# Mutating a nanobody against a recombinase catalytic domain

The target is a resolvase/invertase-type recombinase catalytic domain-containing protein from Eubacteriales, and the sequence used may be one domain of it. The binder is a 115-residue nanobody.

Target sequence: MDEQKRLRAWVYARIPGDYDGTMNSYKVCSMQALHDGCDIVGGSIDERGGWLLRPGYRDMMQQIKGGKVDRVYICRMRQISGKERHLYSFFKRLMQHGVQVTAMEYSLRDRVNMFRLARRVERYATRKRRQLPW

Starting nanobody: EVQLVESGGGLVQAGESLRLSCAASGSISKFFTVGWYRQPPGKQREGVAAIFNNGVEIYAESVKGRFAISKANAKNTVYLQMNSLRPEDTAVYYCKVVLNLESYWGQGTQVTVSS

The predicted pose of the binder on its target:
Amino acid sequence: MDEQKRLRAWVYARIPGDYDGTMNSYKVCSMQALHDGCDIVGGSIDERGGWLLRPGYRDMMQQIKGGKVDRVYICRMRQISGKERHLYSFFKRLMQHGVQVTAMEYSLRDRVNMFRLARRVERYATRKRRQLPW
Amino acid sequence: EVQLVESGGGLVQAGESLRLSCAASGSISKFFTVGWYRQPPGKQREGVAAIFNNGVEIYAESVKGRFAISKANAKNTVYLQMNSLRPEDTAVYYCKVVLNLESYWGQGTQVTVSS
Repeated sequence: MDEQKRLRAWVYARIPGDYDGTMNSYKVCSMQALHDGCDIVGGSIDERGGWLLRPGYRDMMQQIKGGKVDRVYICRMRQISGKERHLYSFFKRLMQHGVQVTAMEYSLRDRVNMFRLARRVERYATRKRRQLPW
Repeated sequence: EVQLVESGGGLVQAGESLRLSCAASGSISKFFTVGWYRQPPGKQREGVAAIFNNGVEIYAESVKGRFAISKANAKNTVYLQMNSLRPEDTAVYYCKVVLNLESYWGQGTQVTVSS
């Protein structure tokens, strides 16, 4: 009897200027989603730098808004963005839709930045009665 | 709608090989992903292998080096070659495809590996 709903996973990768690295990130994240028993329902990549003109990210957010995704797999948080402002917006969107994110790696720099960001995210989650995205 | 029919399961001895086939009713080249999952006795369904439309192939760590996924687009068929089978590979194996963010599953085929 399978009474548990299988989590629907989206895989996202982005390393501007490094297509082979982007595809390796996609593979690593897909392997982890498979290992975790997720139903990998979608995925996308972006190849360009900057915050704008990210069709892969836009597709991911559109499906999250549509209730089609339960968990996002990424290799490193900077593949979403290196800027705290953009990461907070990403986490807020995930929390608004009950979506979690799993990152494969955190650098020491990522961990320091995430410490400050985590407090903001935790305050939002408490105030809005949302599950944390991690 | 996409219909999937698995075949090739059965009872084998440890160390032997089996090849599973999954025939799809639609054009397999249009699927985002095609893959195989399995449900061991008393356990949750787990992923085994997948091929994505970007050419990436992935495998569960427990089957890497022993199993190989492939597809024949002209035959709309996905294959899973299972070599060096072990008793822990015993499970119902399911074919799965994704089209337009919808997952479609086969009915499953039983694979039993005796020691």

Numbering runs sequentially along each chain, not by an antibody scheme. The target site combines a helical face (M23, Y26, K27, S30, M31, L34) with a loop running from C38 through V41 into a strand at G42. Target Q4, R6, Q63 and K68 complete it.

All structures and outcomes here are computed, not measured: interfaces are modelled, then scored to predict binding.

## 1. F32→Y + N54→Y

In the starting nanobody, F32 of CDR1 lies against target V41, G42 and G43, while N54 of CDR2 touches target M23. With tyrosine at both positions, the design ranks worse, and the start remains the current lead. The model finds no reliable binding pose, and neither mutation can be blamed individually.

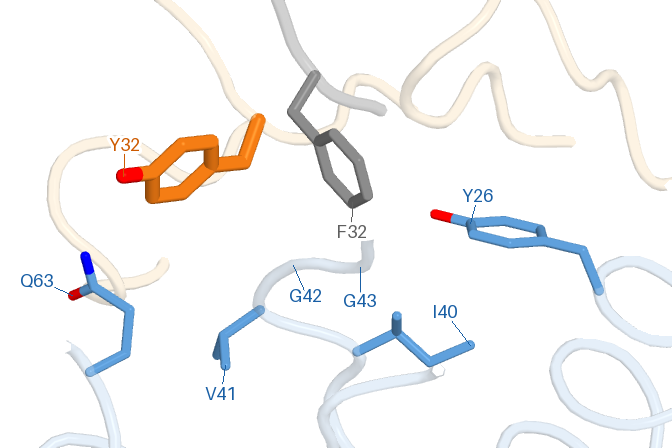
F32→Y near target V41, G42 and G43, with the old side chain gray, the new one orange and target residues blue. These views use one predicted model apiece and draw its polar contacts as dashes; a bond that most other predictions lack is treated as absent in the text.

## 2. N54→K

Binder N54, resting on target M23, becomes a long, positively charged lysine. Predicted affinity decreases, and the mutation is dropped. The pose is uncertain, but one possibility is that the space beside the helix suits a compact side chain.

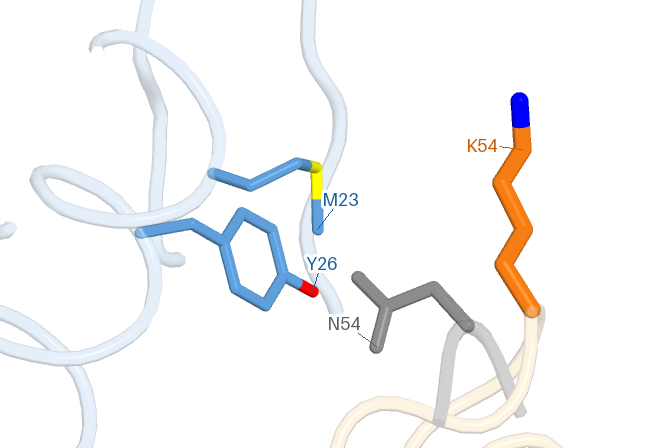
N54→K beside target M23 and Y26.

## 3. S103→N

S103 in CDR3 hydrogen-bonds to target D39, and asparagine replaces its hydroxyl with a larger amide. This design is inferior by the score and is set aside. No dependable pose emerges. Asparagine can also donate hydrogen bonds, but its reach may not match the position of D39.

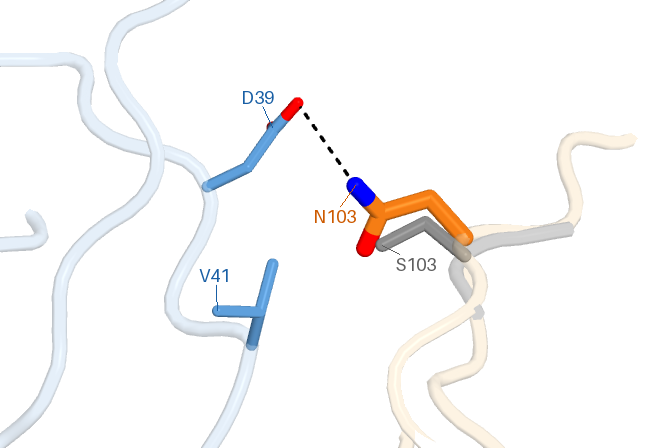
S103→N beside target D39 and V41.

## 4. E57→I

E57 in CDR2, which only grazes target K27, changes from an acid to a branched hydrophobic residue. The design ranks better and becomes the current lead. I57 is just as peripheral to K27, so the contacts do not explain the gain.

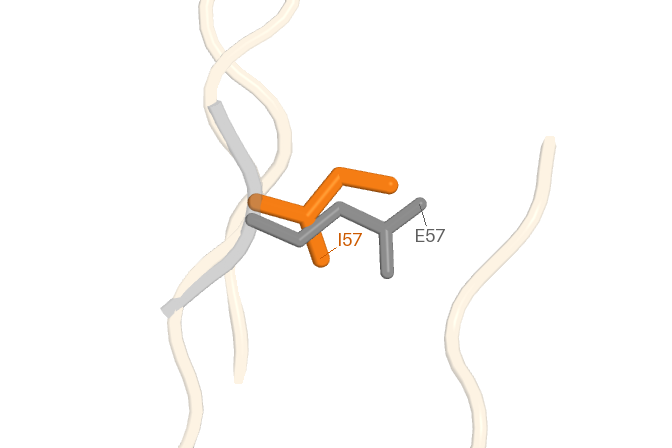
E57→I, with no target residue near enough to draw.

## 5. L101→G

L101 in CDR3 sits against target W10 and Q63, and glycine removes its side chain. Predicted affinity decreases sharply, so the current lead keeps leucine. The complex cannot be modelled with confidence. In this sequence, lost packing or a more flexible loop may leave the nanobody poorly anchored.

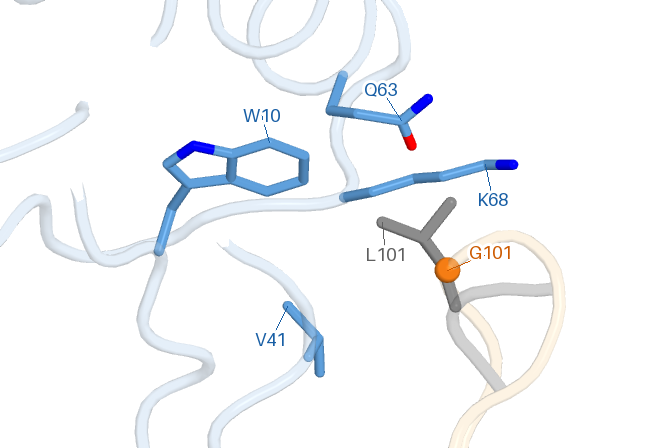
L101→G among target W10, V41, Q63 and K68.

## 6. Y59→R

Y59 in CDR2 brushes target M31 and L34. With arginine there, the nanobody is predicted to bind more weakly, and tyrosine stays. R59 retains only the faint contact with M31. A charged group is plausibly a poorer neighbour for these hydrophobic residues, though such marginal contacts are thin evidence.

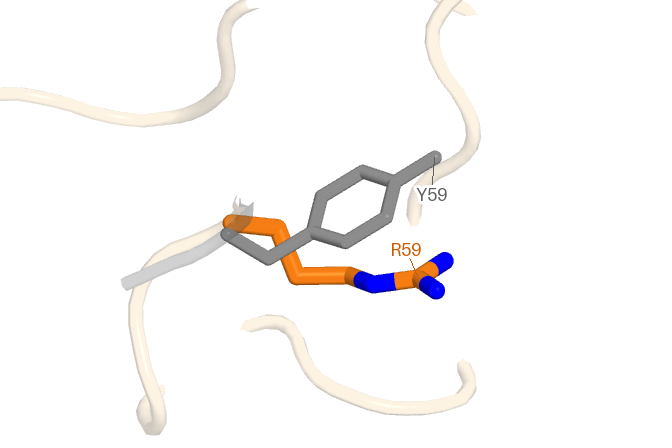
Y59→R, with no target residue near enough to draw.

## 7. F32→H + L101→G

Binder F32, lying on target V41, G42 and G43, becomes histidine, while binder L101 again loses the side chain that meets target W10 and Q63. The pair is superior by the score, and both mutations join E57→I in the current lead.

H32 rests on G42 and G43 and hydrogen-bonds to the G43 backbone, while G101 only skims target V41, Q63 and K68. Elsewhere, binder Y37 gains a hydrogen bond to the target C38 backbone, and binder N100 gains a backbone hydrogen bond with K68. Only F32→H separates this from design 5, so histidine makes the difference when glycine is present, perhaps by letting the nanobody settle differently.

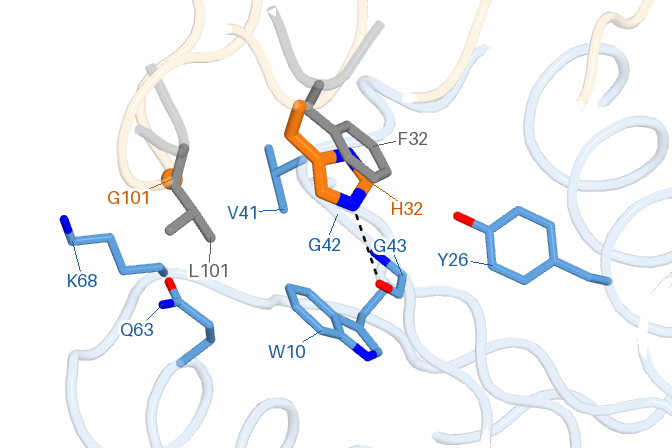
F32→H + L101→G with target W10, V41, G42, G43, Q63 and K68.

## 8. V56→T

V56 in CDR2 nestles against target Y26 and K27. Threonine keeps its shape but swaps a methyl for a hydroxyl. The design ranks far worse and is discarded. There is no trustworthy pose to inspect, but the tyrosine ring and the lysine's hydrocarbon stem probably favor a nonpolar partner.

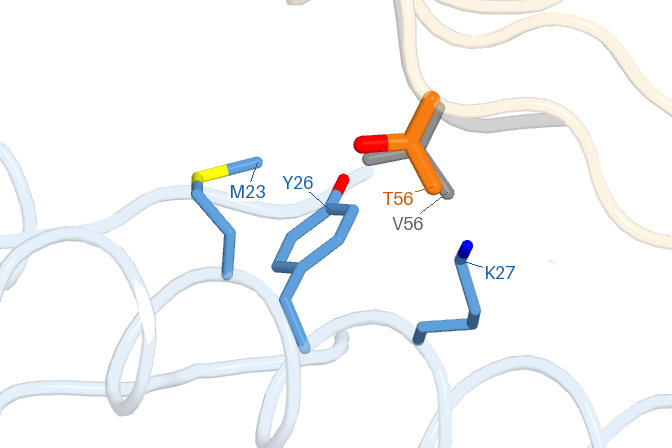
V56→T beside target M23, Y26 and K27.

## 9. S103→T

Binder S103, the hydrogen-bond partner of target D39, keeps a hydroxyl and gains a methyl. The nanobody is predicted to bind much more weakly, so serine is retained. Its placement on the target is unresolved. Together with design 3, this suggests that the position has little room for anything larger than serine.

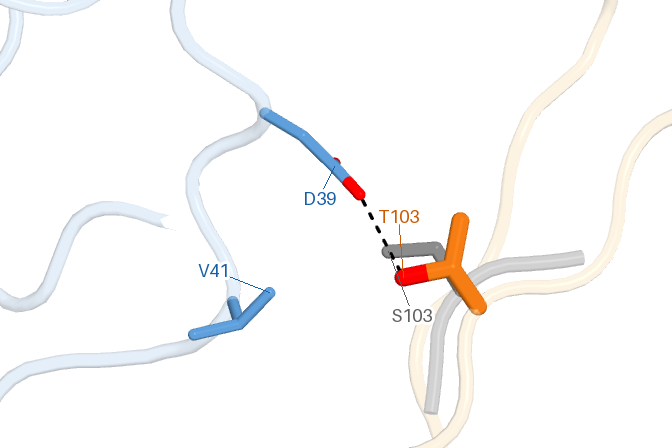
S103→T beside target D39 and V41.

## 10. E102→D

E102 in CDR3 forms a salt bridge with target K68, and aspartate offers the same charge on a shorter chain. Predicted affinity increases, and the mutation enters the current lead. D102 keeps the bridge, while binder Y37 loses its packing against target L34. The shorter acid may give up less freedom of motion on pairing, although no new contact accounts for the gain.

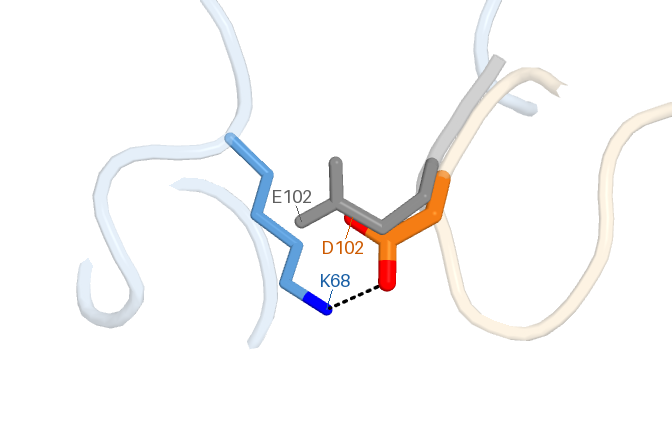
E102→D beside target K68.

## 11. T33→V

T33 in CDR1, in light contact with target I40, becomes the similarly shaped but nonpolar valine. The design is predicted to bind more tightly and takes over as the current lead.

V33 lightly touches target I40, V41 and G42, and binder Y37 gains a hydrogen bond to the I40 backbone. Binder H32 loses its packing on G42 and G43, along with its hydrogen bond. The benefit may come from a shift that favors the target loop over those H32 contacts.

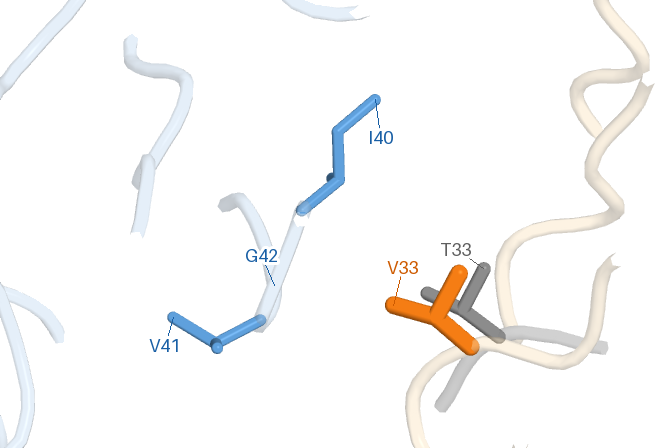
T33→V beside target I40, V41 and G42.

## 12. V98→Y + N100→W

In CDR3, V98 presses on target V41, and N100 just reaches target Q63 and K68. Both become large aromatics. The result is far inferior by the score, and neither is kept. The model yields no convincing pose. Crowding is a reasonable guess, but it could arise at either position.

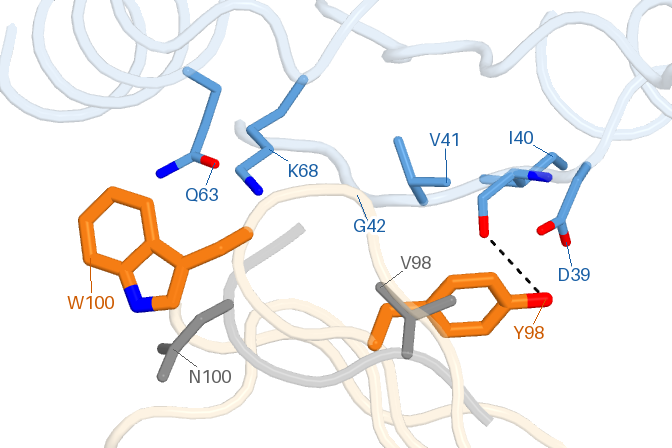
V98→Y + N100→W near target V41, Q63 and K68.

## 13. I58→Q + N100→Q

I58 in CDR2 fits against target S30, M31 and L34, whereas binder N100 only grazes target Q63 and K68. With glutamine at both, predicted affinity decreases greatly, and the current lead stands. No reliable pose results. A polar amide would plausibly suit M31 and L34 poorly, but this design alone cannot separate the mutations.

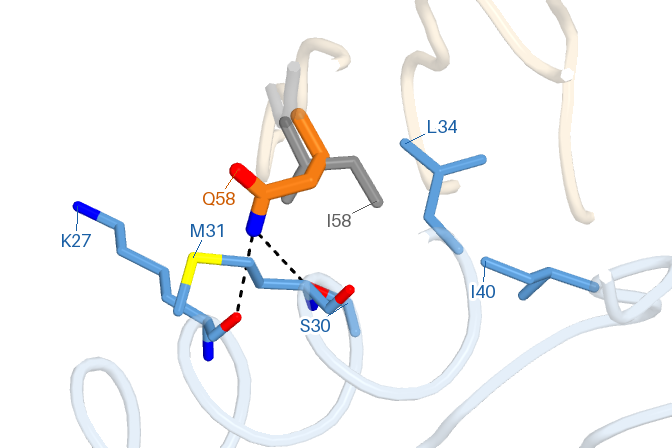
I58→Q near target S30, M31 and L34.

## 14. F52→L

F52 in CDR2 spans target Y26 and S30 on the helix, as well as I40 and G42. Replacing it with the smaller leucine gives a design that ranks far worse and is not kept. L52 reaches only Y26. Binder N53 gains hydrogen bonds to target Y26 and the G43 backbone, but these apparently cannot replace a broad ring bridging both parts of the site.

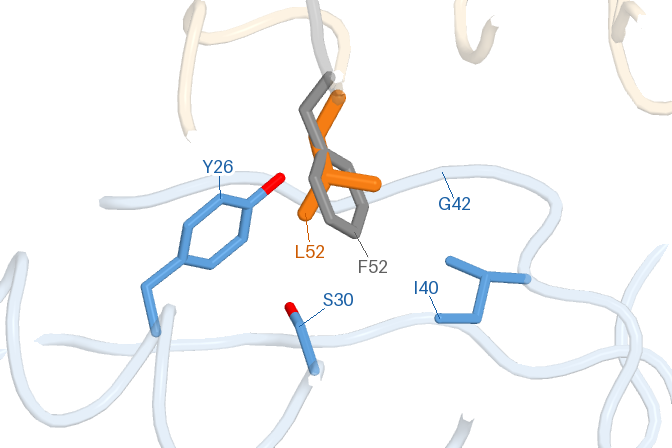
F52→L among target Y26, S30, I40 and G42.

## 15. G101→L

Binder G101, which skims target V41, Q63 and K68, reverts to its original leucine. The nanobody is predicted to bind far more weakly, so glycine stays. L101 lies against target W10, Q63 and K68, and that added packing does not explain the loss. The contrast with design 5 suggests that the intervening mutations have changed what this position needs, perhaps toward a loop shape that glycine adopts more easily.

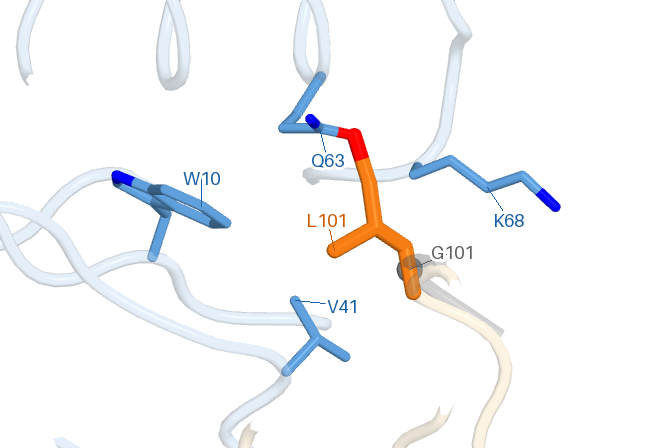
G101→L among target W10, V41, Q63 and K68.

## 16. N54→Y

Binder N54, which touches target Y26 in the current lead, becomes tyrosine, this time as a single mutation. The design is far inferior by the score and is dropped.

Y54 spreads over target M23, Y26, S44 and I45 and hydrogen-bonds to the I45 backbone. Binder F52 gains contact with target L34, and binder N53 bonds to the target G43 backbone. Binder R45 no longer sits near the like charge of target R6. However, binder Y37 loses its hydrogen bonds to the target backbone at C38 and I40. The bulky ring may shift the nanobody off that loop, costing more than the new contacts return.

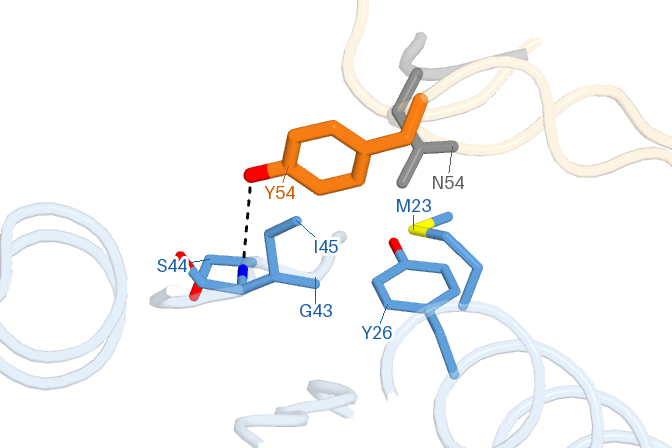
N54→Y near target M23, Y26, S44 and I45.

## 17. G101→F

Binder G101, at the fringe of target V41, Q63 and K68, receives an aromatic ring. Predicted affinity decreases steeply, and the current lead is unchanged. F101 rests on target W10 and Q63. As with leucine, filling this space seems to be worth less in this background than glycine's small size or flexibility.

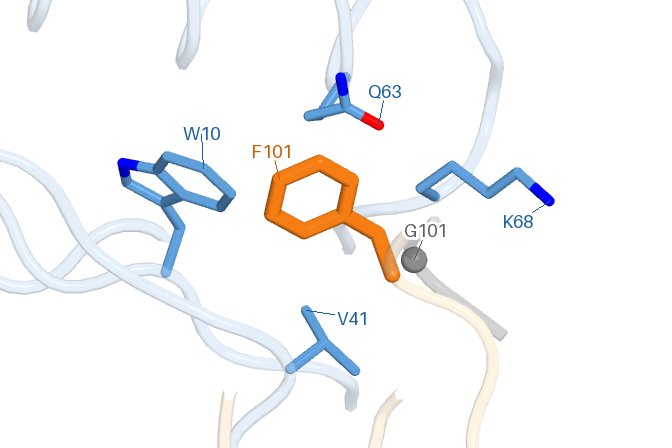
G101→F among target W10, V41, Q63 and K68.

## 18. N100→Q

Binder N100, in faint contact with target Q63 and K68, is lengthened by one methylene. The design ranks about the same, and the current lead keeps asparagine. Q100 makes the same marginal contacts. This tolerance points to I58→Q as the likely cause of the large loss in design 13.

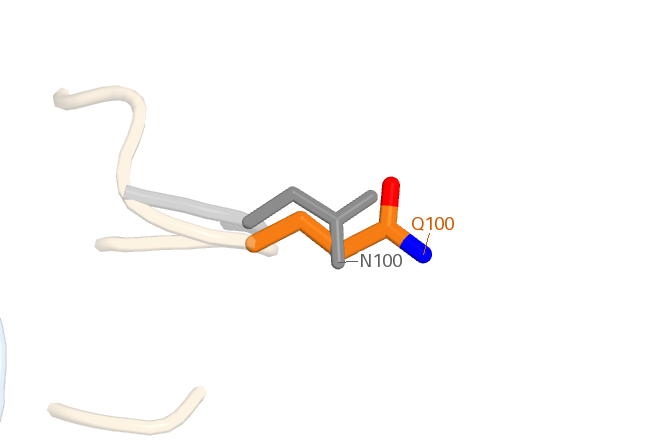
N100→Q, with no target residue near enough to draw.

## The best design and what the predictions favor

Design 11 is the overall best, carrying F32→H + T33→V + E57→I + L101→G + E102→D. It ranks far better than the start, and its interface is predicted with confidence.

Final nanobody: EVQLVESGGGLVQAGESLRLSCAASGSISKFHVVGWYRQPPGKQREGVAAIFNNGVIIYAESVKGRFAISKANAKNTVYLQMNSLRPEDTAVYYCKVVLNGDSYWGQGTQVTVSS

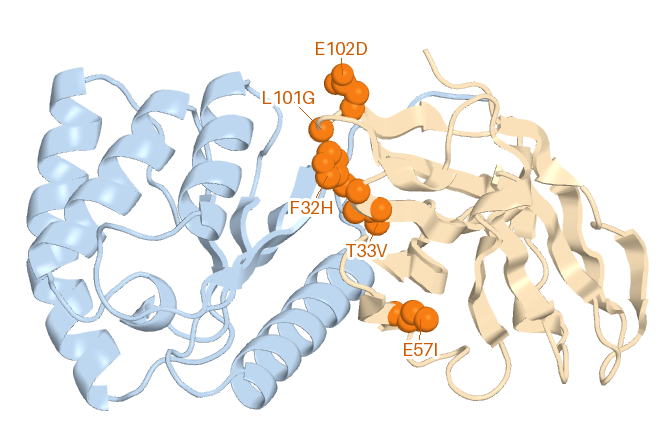
The whole final complex, with the target pale blue, the binder pale orange and side chains that differ from the start as orange spheres.

Against the target helix, the predictions favor nonpolar side chains from CDR2: aromatic F52 bridging to target I40 and G42, V56 on target Y26 and K27, and I58 on target S30, M31 and L34.

Along the target loops, they favor closely fitted polar groups. Binder Y37 hydrogen-bonds to the C38 and I40 backbone, binder K96 pairs with D39 and bonds to the I40 backbone, and small S103 also engages D39. Binder V98 covers target V41, and the short acid D102 pairs with target K68. The roles of Y37, K96 and V98 are read from modelled contacts, since none is mutated alone.

Valine at binder position 33 and isoleucine at 57 are favored despite little direct contact, and glycine at 101 is favored only in designs that also carry H32. The predictions argue against larger residues at 54 or 103, added polarity at 56 and probably 58, leucine at 52, arginine at 59, paired aromatics at 98 and 100, and bulk at 101 in the final background. Preserving the fit to both helix and loop appears to matter more than adding contacts.